Q: The target is a DUF2795 domain-containing protein from Micrococcales: MSTVHGAGGADPEATLAADLAGLRVALAEHPFPTRQDDLIAACIGRGVPARLCCRLSRLTRTREYASMAEVCADIVRVEEEAHALDG

The starting binder is a nanobody, numbered sequentially along its chain: QVQLVESGGGLVQPGGRLRLSCAASGFTFEIIRAQWYRQSPGTERELVAAISMGDGSADYGDSVKGRFTISRDNAKTTVYLEMNSLKPEDTATYYCSALDWGGKYWGRGTQVTVSS

A: All structures and binding effects here come from computation rather than measurement.

Q: In the binder, Glu30 in CDR1, Ser52 in CDR2 and Gly103 in CDR3 graze target Ala69, Ala73 and Ala17, respectively. If we introduce Glu30 to Asp, Ser52 to Asn and Gly103 to Thr, should we expect an improvement?

A: No, expect no meaningful change, so the starting design remains the reference. The binder shifts position, Asp30 and Thr103 make no lasting contact, and Asn52 only brushes target Arg63 and Ala73. Little seems to be gained or lost at these marginal contacts.

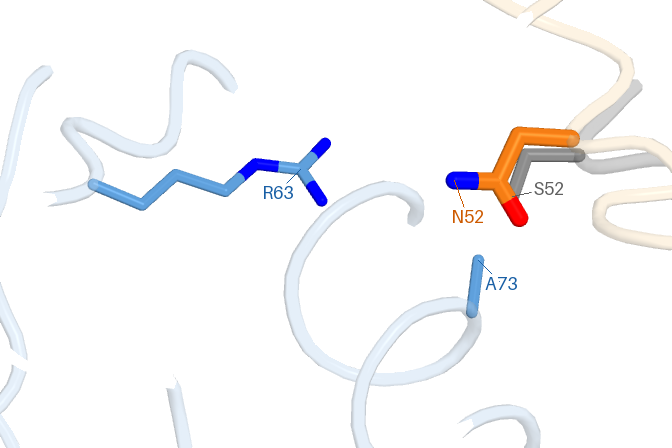
Ser52 to Asn is shown near target Arg63 and Ala73, with the old side chain gray, the new one orange and target residues blue. Here and below, any dashes link polar atoms that lie close in one sampled model; the description keeps to bonds found in a majority of the models.

Q: Binder Phe29 in CDR1 skims target Arg24, while Asp55 in CDR2 forms a salt bridge with target Arg63, close to the like-charged Glu70. Claim: Phe29 to Tyr with Asp55 to Glu makes a better binder. Agree or disagree?

A: Disagree; it is predicted to bind far worse. Tyr29 has no steady partner, Glu55 keeps both charge interactions, and binder Arg33 gains packing on target Glu80 as the pose moves. These contacts don't explain the drop.

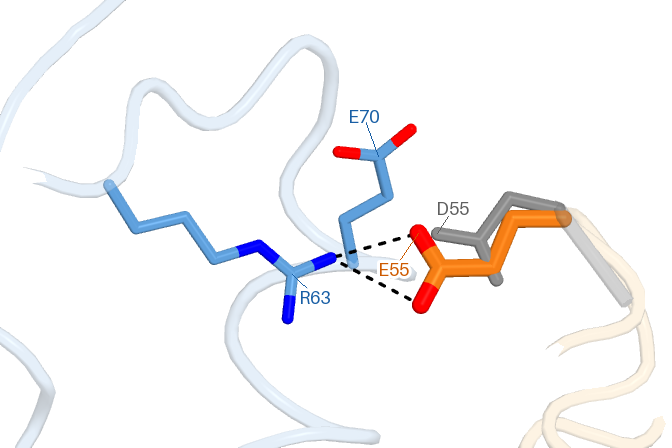
Asp55 to Glu is shown with target Arg63 and Glu70.

Q: Binder Glu30 lightly touches target Ala69. Statement: Glu30 to Ile would impair recognition of the target. True?

A: True, predicted recognition is severely impaired, with no reliable binding pose. So faint a contact doesn't account for that. Since the mutant containing Asp30 holds steady, this position may suit a polar side chain better than a branched hydrophobic one.

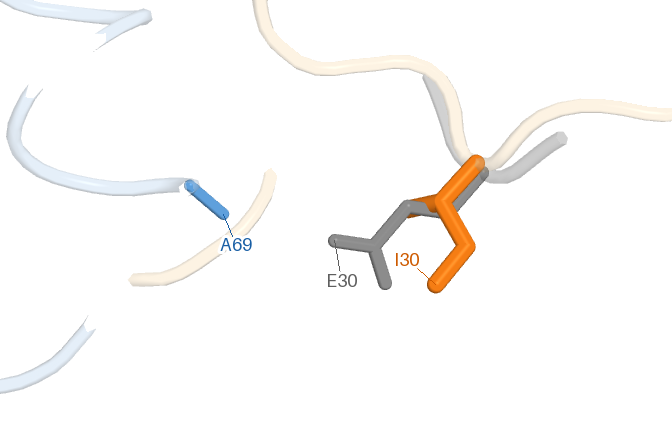
Glu30 to Ile is overlaid on the reference pose beside target Ala69.

Q: In the binder's CDR2, Ala50 just reaches target Glu80, and Asp59 rests against target Arg77. Is the mutant with Ala50 to Ser and Asp59 to Thr predicted to bind more strongly?

A: No, it appears to bind far more weakly and cannot be placed with confidence. Removing a negative charge beside the target's arginine may hurt, but the two mutations cannot be separated.

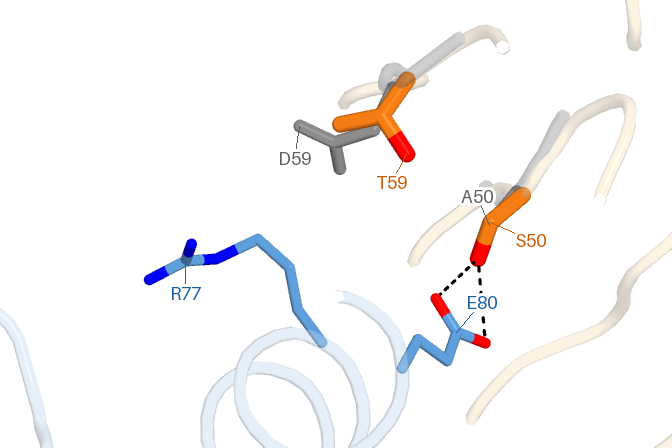
Asp59 to Thr and Ala50 to Ser are shown with target Arg77 and Glu80.

Q: Binder Ile32 in CDR1 packs against target Ala69 and Cys72, and Asp59 against target Arg77. If we introduce Ile32 to Phe and Asp59 to Tyr, should we expect an improvement?

A: No, expect a steep decline, with no dependable pose. An aromatic ring at 32 may be too bulky against the target helix, and Tyr59 gives up the negative charge. Either could be responsible.

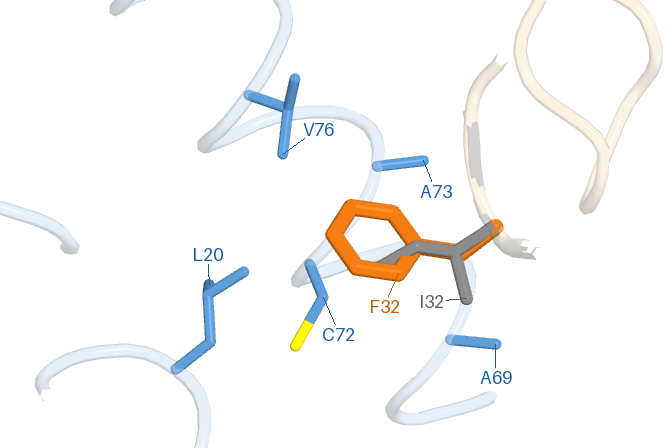
Ile32 to Phe is overlaid on the reference pose among target Leu20, Ala69, Cys72, Ala73 and Val76.

Q: Binder Gly54 in CDR2 has no consistent contact with the target. Claim: Gly54 to Pro makes a better binder. Agree or disagree?

A: Agree, it is predicted to bind better, and this mutant becomes the reference. Pro54 packs against target Ala69 and Glu70. Its ring supplies a small nonpolar surface where glycine has no side chain, and it probably stiffens the loop too.

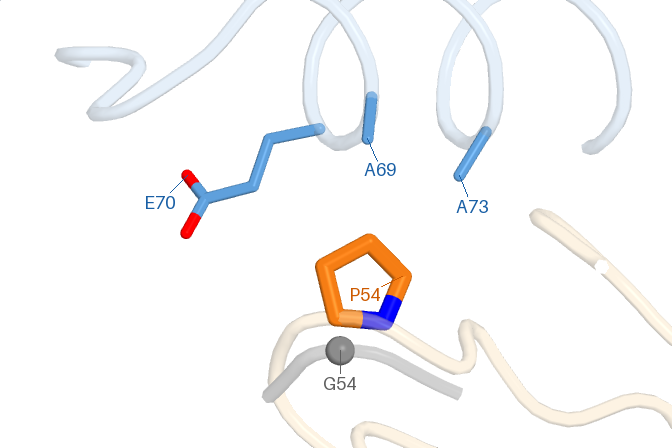
Gly54 to Pro is shown with target Ala69, Glu70 and Ala73.

Q: Binder Ile32 sits on target Ala69 and Cys72, Asp59 on target Arg77, and Lys104 in CDR3 on target Glu13. Statement: combining Ile32 to Phe, Asp59 to Pro and Lys104 to Val would impair recognition. True?

A: True, predicted recognition falls sharply, and no convincing pose emerges. Phe32 may again crowd the helix, but the mutant also removes two charges that complement their target neighbors, so the cause is unresolved.

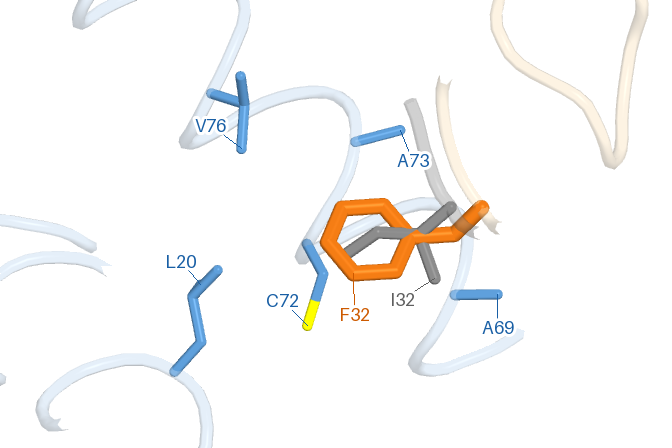
Ile32 to Phe is shown with target Leu20, Ala69, Cys72, Ala73 and Val76.

Q: Binder Ala50 makes glancing contact with target Glu80. Is the Ala50 to Lys mutant predicted to bind more strongly?

A: No, it appears far weaker, with no trustworthy pose. Although lysine could in principle pair with glutamate, there may be too little room for it, and target Arg77 could repel it.

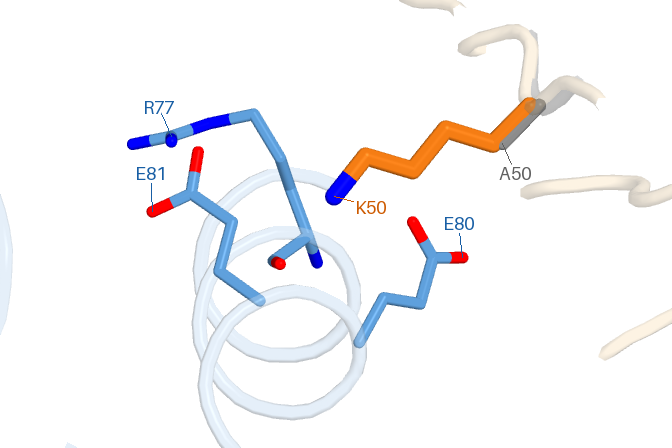
Ala50 to Lys is overlaid on the reference pose near target Arg77, Glu80 and Glu81.

Q: Binder Arg33 in CDR1 lies along target Val76 and Arg77 and forms a salt bridge with Glu80. Binder Asp59 meets target Arg77, and Leu99 in CDR3 meets target Val76. With Arg33 to Gln, Asp59 to Phe and Leu99 to Ser, should we expect an improvement?

A: No, expect a large decline and an uncertain pose. Glutamine cannot form the salt bridge, phenylalanine lacks the charge at 59, and serine offers little hydrophobic surface. All three may contribute.

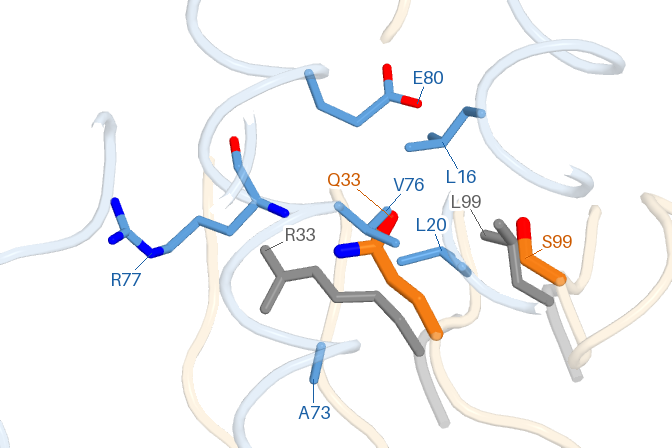
Arg33 to Gln and Leu99 to Ser are shown with target Leu16, Leu20, Ala73, Val76, Arg77 and Glu80.

Q: Binder Arg33 pairs with target Glu80 while packing on Val76 and Arg77. Claim: Arg33 to Asp alone makes a better binder. Agree or disagree?

A: Disagree; it is predicted to bind far worse, without a well-defined pose. Aspartate likely turns attraction to target Glu80 into repulsion, and it is too short to reproduce arginine's packing.

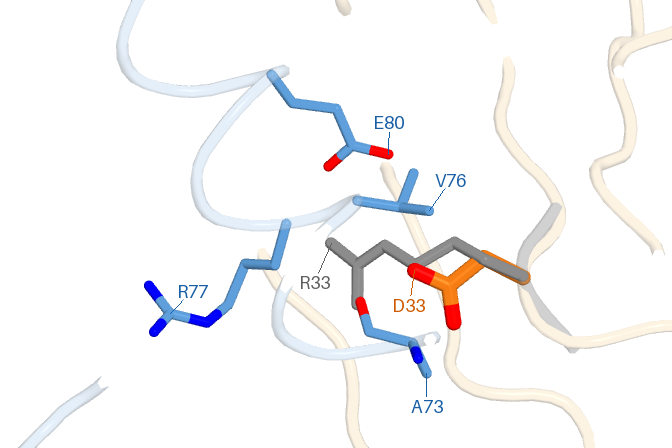
Arg33 to Asp is overlaid on the reference pose with target Ala73, Val76, Arg77 and Glu80.

Q: Binder Ser52 brushes target Ala73, and Leu99 packs against target Val76. Statement: Ser52 to Gly with Leu99 to Phe would impair recognition. True?

A: True, recognition is predicted to suffer. Gly52 loses touch with the target, although Phe99 reaches target Leu16 and Ala17 as well as Val76, and binder Arg33 adds packing on target Glu80. The cost may lie with the glycine, but this pair alone cannot show that.

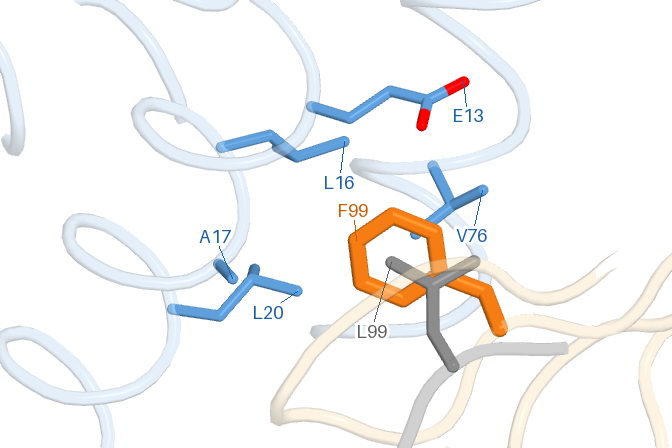
Leu99 to Phe is shown with target Glu13, Leu16, Ala17, Leu20 and Val76.

Q: Is Ser52 to Gly by itself, at that light contact with target Ala73, predicted to strengthen binding?

A: No, the mutant appears to bind more weakly. Gly52 again makes no steady contact, and binder Arg33 again packs on target Glu80. Glycine may loosen CDR2, and it is enough to account for the previous decline without blaming Phe99.

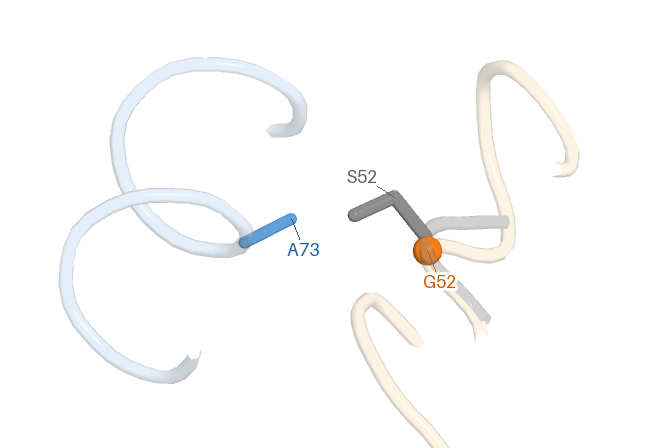
Ser52 to Gly is shown beside target Ala73.

Q: In the binder's CDR2, Ser52 grazes target Ala73, Pro54 rests on target Ala69 and Glu70, and Ser57 has no regular partner. If we introduce Ser52 to Arg, Pro54 to Gly and Ser57 to Asp, should we expect an improvement?

A: No, expect a major decline, with no credible pose. The mutant gives up the helpful proline, and a long arginine may not fit at 52, though each mutation's share is unknown.

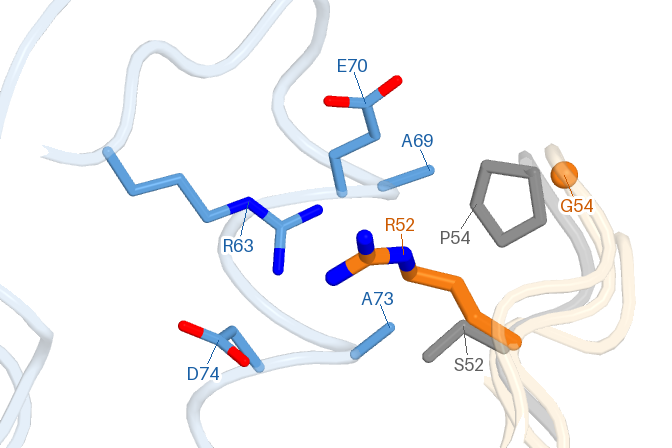
Pro54 to Gly and Ser52 to Arg are overlaid on the reference pose with target Arg63, Ala69, Glu70, Ala73 and Asp74.

Q: Binder Phe29 skims target Arg24, and Arg33 contacts target Val76, Arg77 and Glu80. Claim: Phe29 to Leu with Arg33 to Lys makes a better binder. Agree or disagree?

A: Disagree; predicted binding is far worse, and the pose is unreliable. Lysine keeps the charge but lacks arginine's flat, multiply hydrogen-bonding tip. That shape may matter, although Leu29 could also contribute.

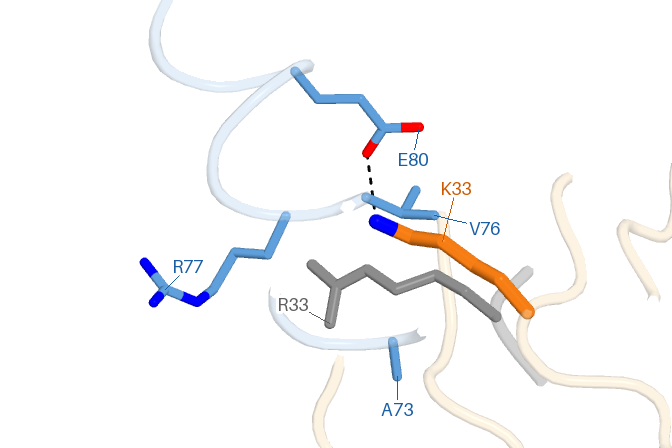
Arg33 to Lys is shown with target Ala73, Val76, Arg77 and Glu80.

Q: Binder Ile32 touches target Ala69 and Cys72, and Leu99 touches target Val76. Statement: Ile32 to Leu with Leu99 to Phe would impair recognition. True?

A: Not true; recognition is predicted to improve, making this the reference. Leu32 adds target Ala73 to its contacts, and Phe99 spans target Glu13, Leu16, Ala17, Leu20 and Val76. Binder Trp101 gains target Leu20, while framework Leu47 loses target Glu80. Fuller coverage of the hydrophobic helix faces probably explains the gain, which belongs to the pair.

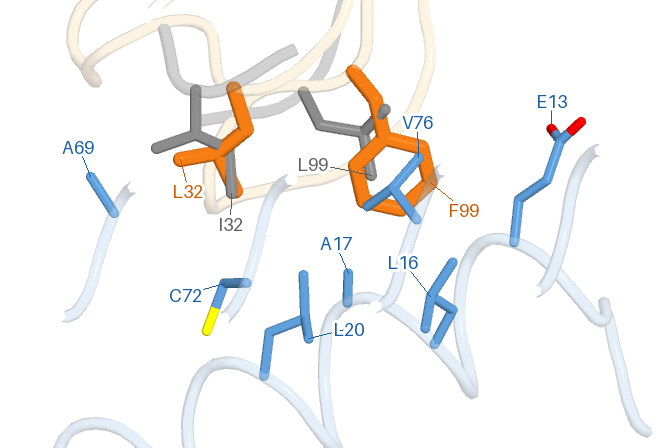
Leu99 to Phe and Ile32 to Leu are shown with target Glu13, Leu16, Ala17, Leu20, Ala69, Cys72 and Val76.

Q: Binder Phe29 now has no steady contact, while Ser52 and CDR3's Gly102 lightly touch target Ala73 and Ala17, respectively. Is the mutant with Phe29 to Ser, Ser52 to Asn and Gly102 to Asn predicted to bind more strongly?

A: Yes, it appears to bind more strongly and becomes the reference. Asn52 packs on target Ala73 and hydrogen bonds to Asp74, while Ser29 stays out of contact and Asn102 only brushes target Ala17. Binder Asp55 gains packing on target Glu70, and binder Arg33 sits near the like charge of target Arg77. The hydrogen bond is a plausible cause, but Asn52 lacks it in the first mutant, so context seems to matter and no mutation earns sole credit.

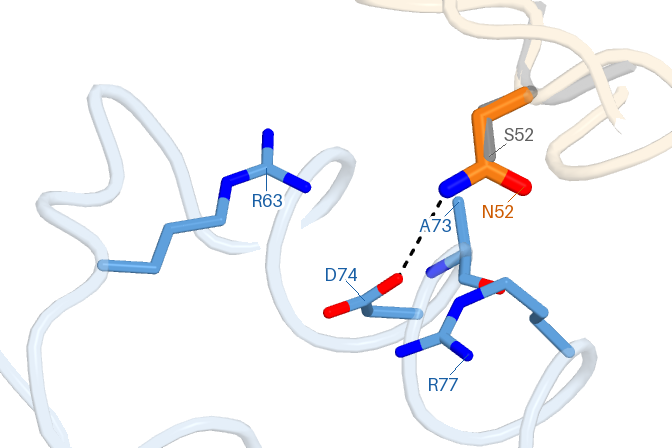
Ser52 to Asn is shown with target Arg63, Ala73, Asp74 and Arg77.

Q: Binder Trp101 in CDR3 covers target Leu20, Arg24, Met68, Ala69 and Cys72. If we introduce Trp101 to Gln, should we expect an improvement?

A: No, expect a decline. Gln101 packs on and hydrogen bonds to target Arg24 but loses the other partners. Binder Phe99 also loses target Ala17, and binder Lys104 its salt bridge with target Glu13. A polar contact apparently cannot replace a broad ring on this hydrophobic patch.

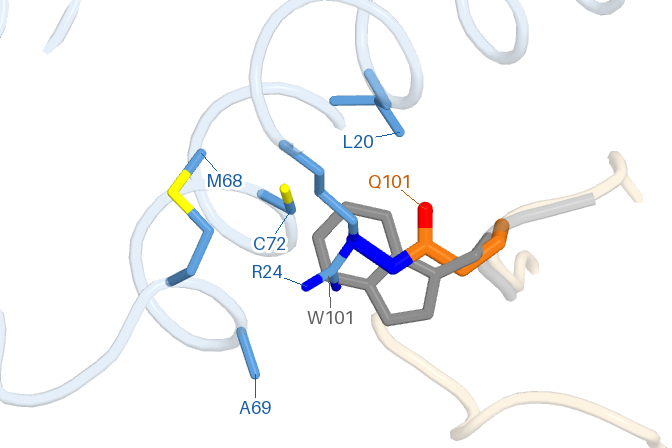
Trp101 to Gln is shown with target Leu20, Arg24, Met68, Ala69 and Cys72.

Q: Which design is best overall?

A: The reference, which carries Phe29 to Ser, Ile32 to Leu, Ser52 to Asn, Gly54 to Pro, Leu99 to Phe and Gly102 to Asn. It is predicted to bind far better than the start, with a confidently modelled interface: QVQLVESGGGLVQPGGRLRLSCAASGFTSEILRAQWYRQSPGTERELVAAINMPDGSADYGDSVKGRFTISRDNAKTTVYLEMNSLKPEDTATYYCSAFDWNGKYWGRGTQVTVSS

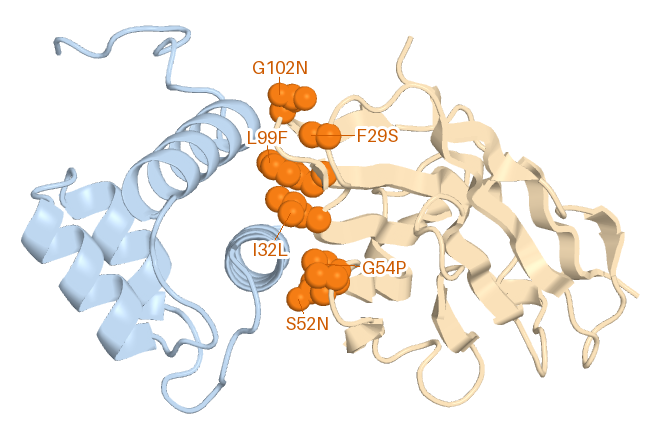
The final complex shows the target in pale blue and the binder in pale orange, with side chains that differ from the start as orange spheres.

Q: What does this target want from a binder?

A: The predictions favor hydrophobic coverage of its helices, with aromatic rings at binder 99 and 101 over target Leu16, Leu20, Met68 and Val76, and Leu32 and Pro54 around target Ala69 and Ala73. They also favor matched polar partners: binder Arg33 and Gln35 for target Glu80, Asn52 for target Asp74, Asp55 for target Arg63, and Lys104 for target Glu13.

In the binder, they argue against Ile30, Asp33, Lys50, Gly52 and Gln101, each costly alone. Mutants that carry Phe32, another substitute for Arg33, or any replacement of Asp59 also fare poorly, but always alongside other mutations, so those warnings are less certain.